A nanobody against small ribosomal subunit protein eS4

The surface that this nanobody covered on small ribosomal subunit protein eS4 was made largely of loops, with parts of strands and helices, and mixed aliphatic and aromatic side chains with charged ones. All structures and changes in binding described here were computed, and none was measured.

Target sequence: MSDHLKRITAPRSWNVGRKSHFWATKPAPGPHSLEGSVPLVMVLRDYLQVCDNAREARRVLADGKVQVDQHVVRDPKRSVGLMDVVSLPAAKSNFRCLLDHRGRLHFSEIKATEAKWKLLRVEGKTTVRGGKTQLNLHDGSNLLSEEAVATGDVLQVALPGRKIKKVLKFDKGSPALVTGGAHVGTIAPLKEALVTRSPRPNIVYFTEFETLKQYAFVVGVKKALVAEVAT

Starting binder: EVQLLESGGGLVQPGGSLRLSCAASGFDFFSPYMSWVRQAPGKGPEWVSGINLITEKLYYADSVKGRFTISRDNSKNTLYLQMNSLRAEDTAVYYCARERRRGNEFYILYRGQGTLVTVSS

In silico complex, binder last:
């Protein structure tokens, strides 16, 4: 039996000293914040802390109370990773999955207007008949596009339909989120983008450091569209 | 803009009942936790009852269990506190609050102006 005791910390005129101890069922450790995704049940229980245990999280999901990328998701094992949008309509709350400075997934609260789009990094391309290109995106999805898009560019797409709103080019000056390595979680403008014909460049440069190109996720043109997670 | 507006307070005899209402609007950050908190004259705030808007789990302080019932009207974004079997020690200003959880602690982020409940003969 779990007891819920709440500590209430009032505004300055409300100096409440009563402390509560909130017990949640201990989950198995999340599989791997640095491997890019966690199950949706863990997001509810461990990251957002809207549920005390996995049973409550599964019930909330089964009731259709949770959306990912503006679609209702009932599957507790649904993978949630970088740039995914998690919404809780009953609480009028929306979150974007980002990375903190330790490389762990972090769910940052965003406005309802921001929840209507997400960023998708182009990881690869496949040419299909009819002059169209299939873009292979970092979240494992694909889009057909007639727009001139290079590997490493980022799409801002509308949700849920995934219509391309804007292409964020992998260019000098573009703000980029560092997704791995020693500087993970940092958002900074690219200083130098290495453009080679072949072989593909592995290094990108920022003012104070360098990192692998695969770790640079463009998040804007001049101004970042997402906020750096506070340290 | 965040608004919490309590109503339904008044003077009632011991053993009587009141229903408090809280109209909530304008939240600009996440929290599934809402509660009723009361403050008697000359005393510190006392947490009374809470609800998790996502799980719909209900919580009560021991002092009010079995006498008070928290509920929500999903269609009107309104929180209620049904208070039965009122006692003199229930006399207080009652506040509707939105709480935020950080780990094992809860903090009041917003509260209304309060509604006075007086229980006396």
């Amino acid at each position: 039996m779990s007891d819920h005791l709440k500590r209430i910390t009032a505004p300055r005129s409300w100096n409440v000293g009563r402390k509560s101890h909130f017990w949640a069922t201990k989950p198995a450790p999340g599989p791997h914040s640095l491997e890019g995704s966690v199950p949706l049940v863990m997001v509810l229980r461990d990251y957002l802390q809207v549920c005390d245990n996995a049973r409550e999280a599964r019930r909330v999901l089964a009731d259709g109370k949770v959306q990912v990328d503006q679609h209702v998701v009932r599957d507790p094992k649904r993978s949630v990773g970088l740039m995914d949008v998690v919404s809780l309509p009953a609480a009028k709350s929306n979150f974007r999955c980002l990375l903190d400075h330790r490389g762990r997934l972090h769910f940052s609260e965003i406005k309802a207007t921001e929840a209507k789009w997400k960023l998708l990094r182009v990881e690869g391309k496949t040419t299909v008949r009819g002059g169209k290109t299939q873009l292979n995106l970092h979240d494992g999805s694909n889009l057909l596009s007639e727009e001139a898009v290079a590997t490493g560019d980022v799409l801002q797409v509308a949700l849920p339909g995934r219509k391309i709103k804007k292409v964020l080019k992998f260019d000098k000056g573009s703000p980029a989120l560092v997704t791995g390595g020693a500087h993970v979680g940092t958002i900074a403008p690219l200083k130098e983008a290495l453009v080679t014909r072949s072989p593909r460049p592995n290094i990108v440069y920022f003012t104070e450091f360098e990192t692998l190109k695969q770790y640079a996720f463009v998040v804007g043109v001049k101004k970042a569209l997402v906020a750096e997670v506070a340290t | 803009e965040v608004q919490l507006l309590e109503s339904g307070g008044g003077l009632v005899q011991p053993g009587g009942s009141l229903r408090l209402s809280c109209a909530a609007s304008g939240f600009d950050f996440f929290s599934p936790y809402m509660s009723w908190v009361r403050q008697a004259p000359g005393k510190g705030p006392e947490w009374v009852s809470g609800i998790n808007l996502i799980t719909e789990k209900l919580y009560y302080a021991d002092s009010v269990k079995g006498r008070f019932t928290i509920s929500r009207d999903n269609s009107k974004n309104t929180l209620y506190l049904q208070m039965n079997s009122l006692r003199a020690e229930d006399t207080a200003v009652y506040y509707c609050a939105r709480e935020r959880r950080r780990g094992n602690e809860f903090y009041i982020l917003y509260r209304g102006q309060g509604t006075l409940v007086t229980v006396s003969s």

Numbering runs sequentially along each chain, without an antibody scheme. Each round mutated the incumbent, the best design so far.

Round 1 put methionine in place of Arg101 and leucine in place of Gly103, in the binder's CDR3. The variant was level with the start by the score and was not kept. Arg101 had only grazed the target, Gly103 had made a backbone hydrogen bond to target Gln49, and neither replacement found a steady partner. New packing of binder Ile54 against target Val50 and Leu88 may have offset the loss.

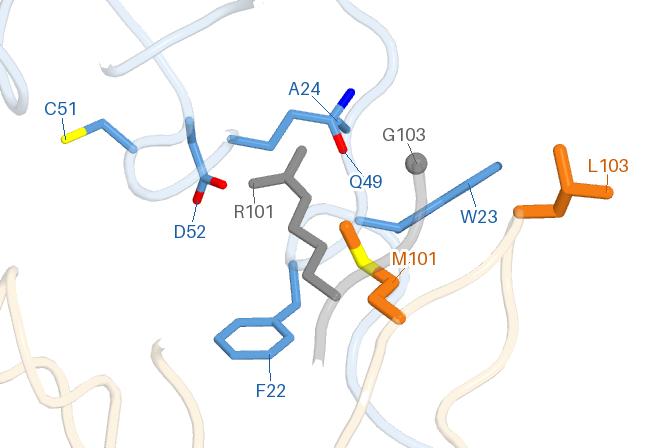
Methionine in place of Arg101 and leucine in place of Gly103, with old side chains gray, new ones orange, and target residues, including Gln49 and Asp52, blue. Only one of the repeated predictions is pictured each time, with dashes for its possible hydrogen bonds; the text goes by what most predictions agree on, which may be fewer bonds.

Round 2 tried valine in place of Pro32 (CDR1), valine in place of Ile54 (CDR2) and leucine in place of Glu105 (CDR3). Far superior by the score, this became the incumbent. Ile54 had rested on target Val60 and Ala91; the shorter valine met Val50, Val60 and Leu88, keeping the backbone hydrogen bond to target Lys65. Position 32 stayed against target Val50, and 105 remained free. Valine plausibly fitted the aliphatic patch better, although no mutation could be credited alone.

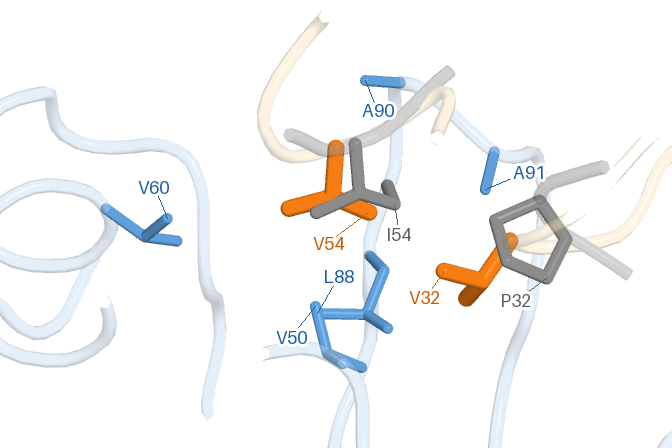
Valine in place of both Ile54 and Pro32, with target Val50, Val60 and Leu88.

Round 3 brought leucine in place of Tyr33, tyrosine in place of Leu53 and leucine in place of Glu99. By the model, binding was less likely. Tyr33 had hydrogen-bonded to the backbone of target Gln49 and Val50, which a leucine side chain cannot do; in a shifted pose, Leu33 lay against target Trp14. Position 53 still met target Ala91 and 99 stayed unengaged, leaving the lost hydroxyl as a likely cause.

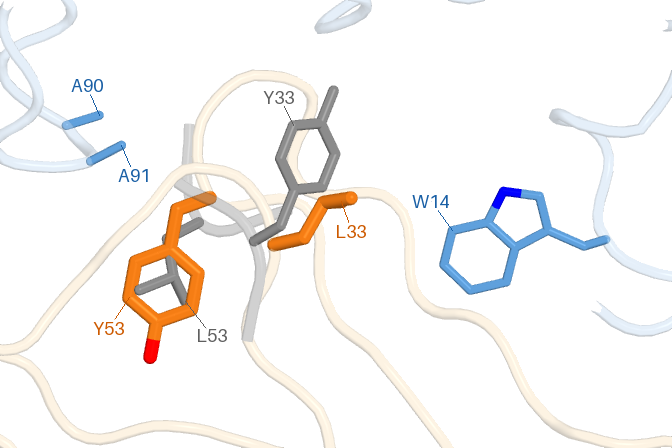
Leucine in place of Tyr33 and tyrosine in place of Leu53, with target Trp14 and Ala91, the old binder overlaid on the new pose.

Round 4 combined methionine in place of Phe30, aspartate in place of Tyr33 and histidine in place of Tyr59. It was far inferior by the score. Phe30 had touched the target lightly and Tyr59 had no steady partner, so Tyr33's hydrogen bonds were again the suspected loss. No reliable pose emerged to check this.

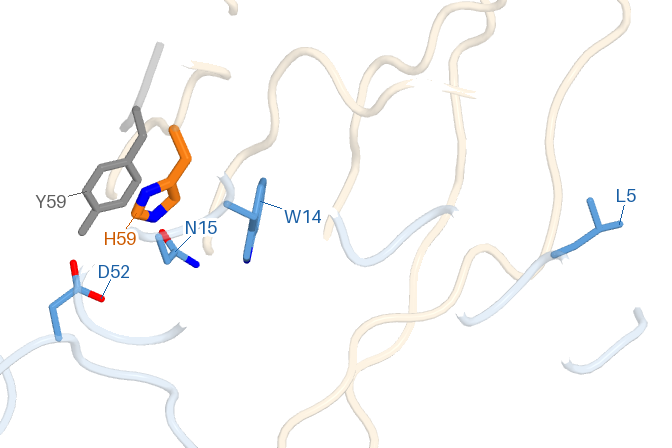
Histidine in place of Tyr59, with target Trp14, Asn15 and Asp52.

Round 5 set tyrosine in place of both Arg101 and Phe106, leaving the design far less likely to bind, by the model. Tyr101 preserved packing against target Gln49, but lacked the charge for the salt bridge that Arg101 by then made with target Asp52. Binder Gly103 also lost its hydrogen bond. A new contact between Tyr106 and target Arg7 apparently did not compensate.

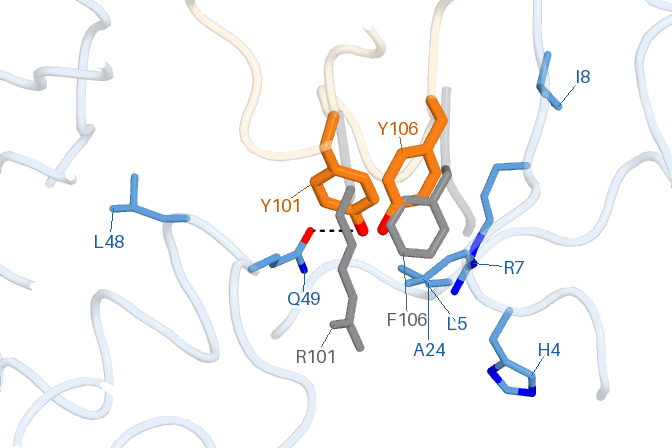
Tyrosine in place of both Phe106 and Arg101, with target Arg7 and Gln49.

Round 6 used glycine in place of Ser31, lysine in place of Arg100 and arginine in place of Asn104. The result was superior by the score, and all three were carried forward. Position 31 brushed target Ala91 and Ser93 before and after, while the others held no steady contact. The pose moved, but the contacts did not explain the gain.

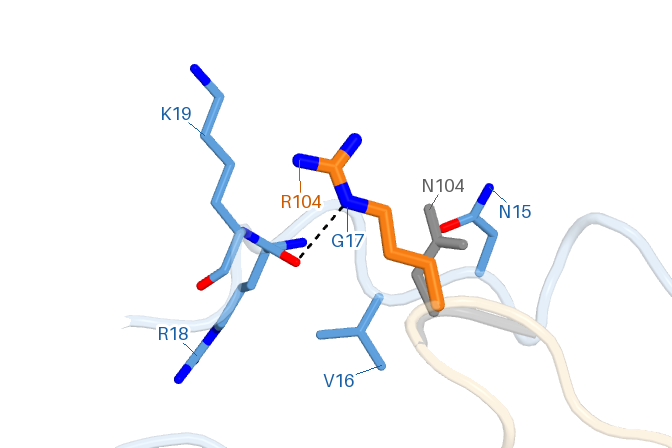
Arginine in place of Asn104, with target Asn15 through Lys19, the old binder overlaid on the new pose.

Round 7 put valine in place of Asp28, isoleucine in place of Gly31 and asparagine in place of Thr55. By the score it was far inferior. Asp28 had lain against target Lys111 and hydrogen-bonded to the backbone of target Ala112, while Thr55 had met target Glu56. With no dependable pose for the variant, disruption of these contacts or crowding at 31 remained conjecture.

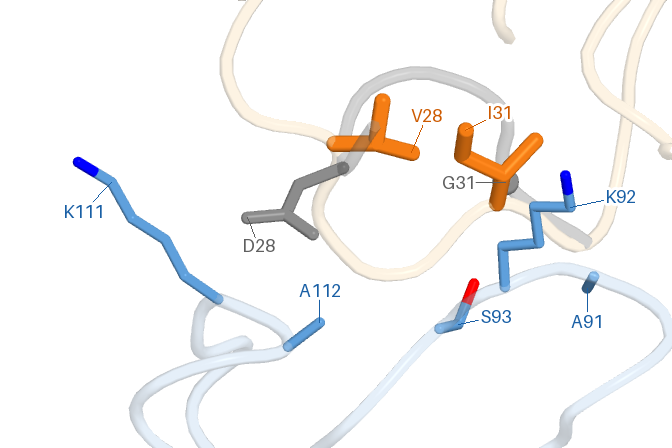
Valine in place of Asp28 and isoleucine in place of Gly31, overlaid on the earlier pose, with target Ser93, Lys111 and Ala112.

Round 8 tested methionine in place of Val54, tryptophan in place of the binder's Glu56 and alanine in place of Arg104. The model rated binding far less likely. Methionine reached target Lys65 and Leu88 but gave up Val50 and Val60, and tryptophan merely skimmed Lys65, where glutamate had formed a salt bridge. These losses probably outweighed Ala104's new contact with target Ala24.

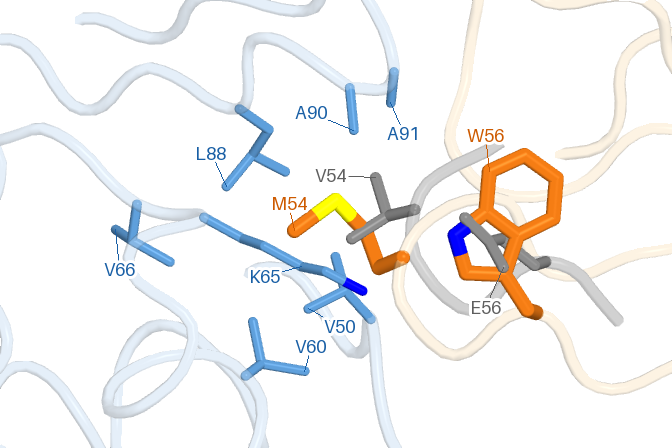
Methionine in place of Val54 and tryptophan in place of Glu56, with target Val50, Val60 and Lys65.

Round 9 had tyrosine in place of Leu53, leucine in place of Val54 and tyrosine in place of Ile108, and proved far inferior by the score. Neither tyrosine engaged the target, whereas Leu53 had met its Ala91 and Ile108 its Ile8. Leu54 retained valine's partners and also leaned on target Lys65, whose salt bridge to binder Glu56 disappeared. The added bulk may have displaced CDR2.

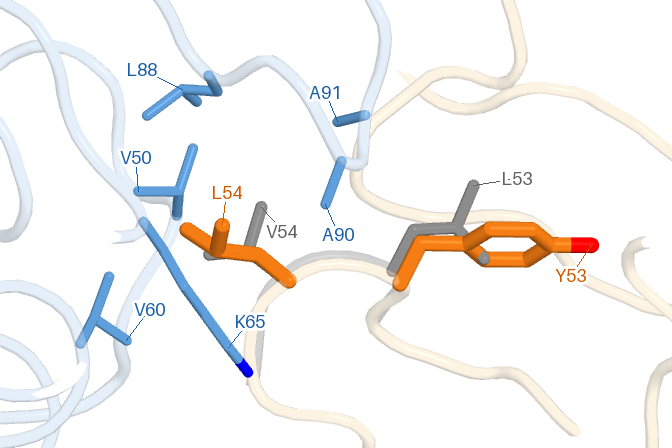
Leucine in place of Val54 and tyrosine in place of Leu53, with target Lys65, Leu88 and Ala91.

Round 10 introduced lysine in place of Phe30, proline in place of Gly31 and serine in place of Arg104. This design was far less likely to bind, by the model. Lys30 engaged target Lys92 and Ser93 more closely than phenylalanine had, while Pro31 and Ser104 made only glancing contact. Binder Asp28 lost its bond to target Ala112. Neighbouring positive charges or proline's rigid backbone could have been responsible.

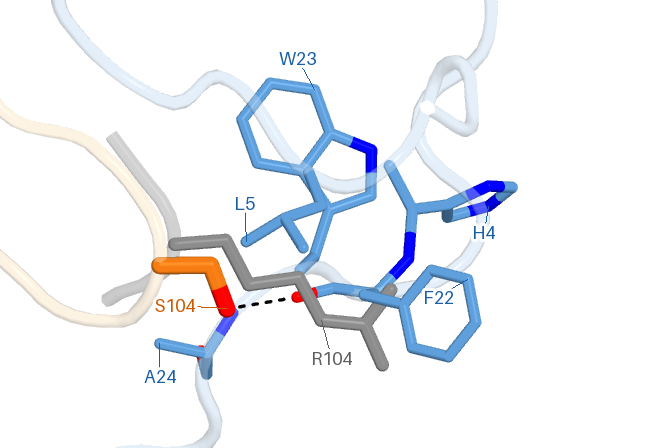
Serine in place of Arg104, with target Phe22 and Ala24, the old binder overlaid on the new pose.

Round 11 tried threonine in place of Gly31, methionine in place of Val54 and histidine in place of Arg101. It came out far inferior by the score. Thr31 touched the target as lightly as glycine had, but methionine again missed target Val50 and Val60, and histidine, usually uncharged, dropped the salt bridge to target Asp52. Either loss could have mattered.

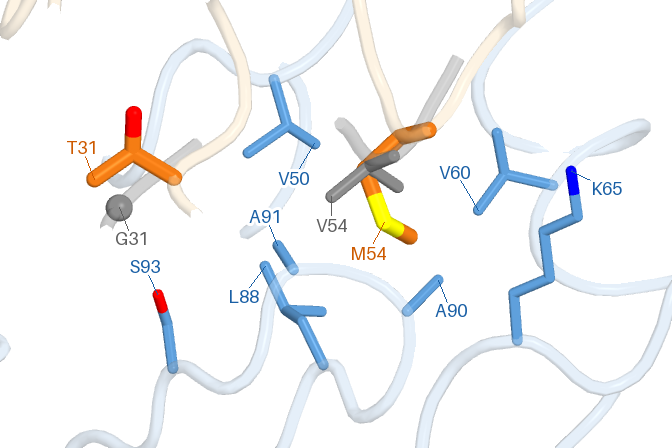
Methionine in place of Val54 and threonine in place of Gly31, with target Val50, Val60 and Ser93.

Round 12 set leucine in place of Gly31, lysine in place of Thr55 and tyrosine in place of Lys57. Binding became far less likely, by the model. Lys57 had paired with target Asp52 and Glu56, salt bridges that tyrosine cannot supply. A lysine at 55 was seemingly no substitute, though the variant could not be placed reliably.

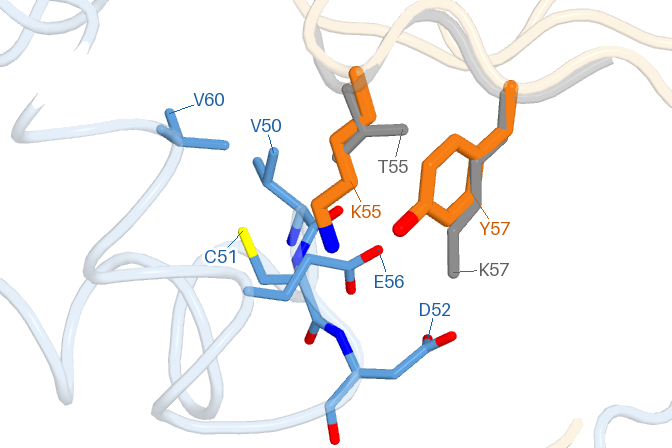
Lysine in place of Thr55 and tyrosine in place of Lys57, overlaid on the earlier pose, with target Asp52 and Glu56.

Round 13 put aspartate in place of the binder's Glu56 and lysine in place of Arg98. The designs were comparable by the score, and the incumbent stayed. The respective salt bridges to target Lys65 and Glu109 survived, suggesting that charge mattered more here than side-chain length.

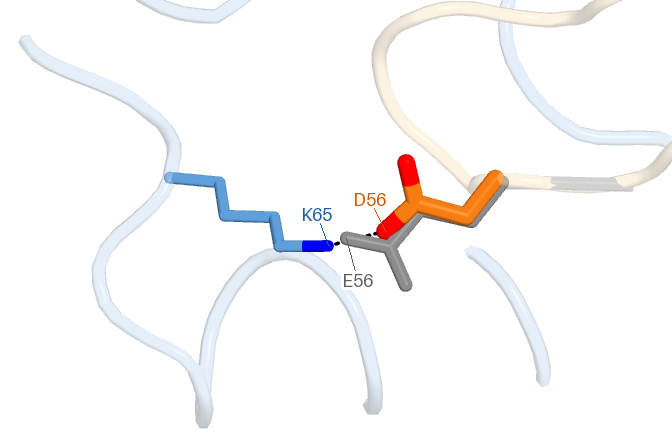
Aspartate in place of Glu56, with target Lys65, the old binder overlaid on the new pose.

Round 14 paired isoleucine in place of Leu53 with glutamate in place of Leu105. The variant was about as likely to bind, by the model, and was set aside. Ile53 touched target Ala90 as well as Ala91, and previously free position 105 formed a salt bridge with target Arg7. Loss of binder Asp28's hydrogen bond, or the cost of desolvating glutamate, may have cancelled these gains.

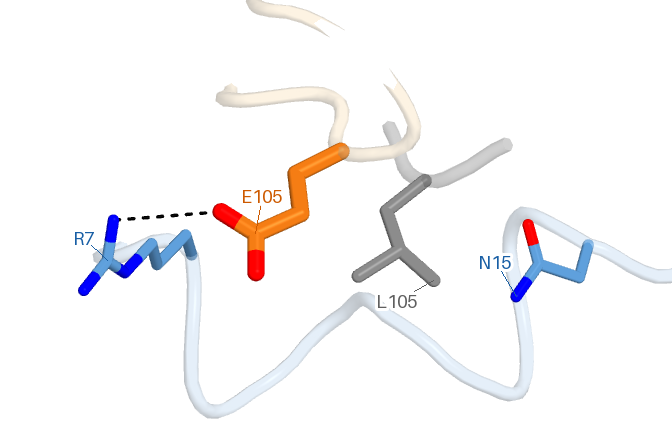
Glutamate in place of Leu105, with target Arg7 and Asn15.

Round 15 used arginine in place of Lys100 and methionine in place of Leu105. Superior by the score, it became the incumbent. Neither old residue had a steady partner. Arg100 now paired with target Glu109, taking over from binder Arg98, and flexible Met105 lay against target Lys6 and Ile8. Binder Phe29 and Phe30 also gained contacts as the pose shifted, so the benefit may have been shared.

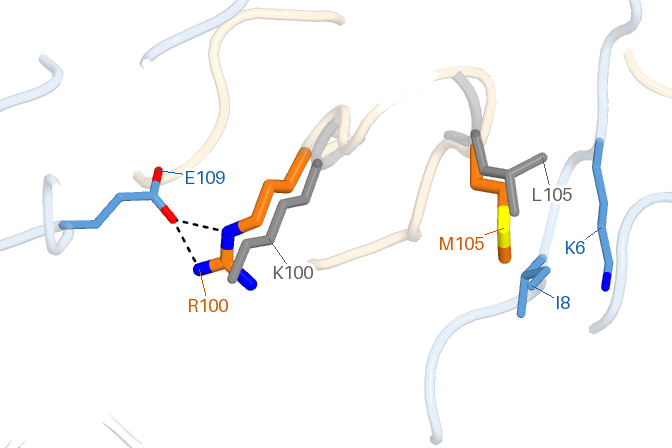
Methionine in place of Leu105 and arginine in place of Lys100, with target Lys6, Ile8 and Glu109, the old binder overlaid on the new pose.

This was the best design, far superior to the start by the score, with a confidently predicted interface. It differed from the start by carrying Gly31, Val32, Val54, Arg104 and Met105.

Final binder: EVQLLESGGGLVQPGGSLRLSCAASGFDFFGVYMSWVRQAPGKGPEWVSGINLVTEKLYYADSVKGRFTISRDNSKNTLYLQMNSLRAEDTAVYYCARERRRGRMFYILYRGQGTLVTVSS

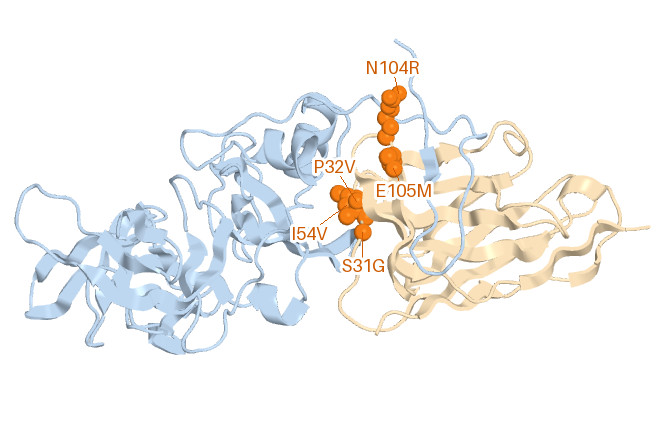
The final complex, target pale blue and binder pale orange, with side chains that differ from the start as orange spheres.

Although mutations always came in groups, the predictions favored a compact valine at binder position 54 against target Val50, Val60 and Leu88, a hydrogen-bonding tyrosine at 33, an aliphatic residue at 53 and glycine at 31. They also favored complementary charges: an acid at binder 56 for target Lys65, Lys57 and Arg101 for target Asp52, and a basic partner for target Glu109. Hydrophobic binder residues, including Val37, Pro45, Tyr95, Phe106 and Ile108, covered target Trp14 and Phe22 in the final model. Designs were predicted to bind better when they avoided bulk at 31 and 54, tyrosine at 53, and the loss of an established charge pair.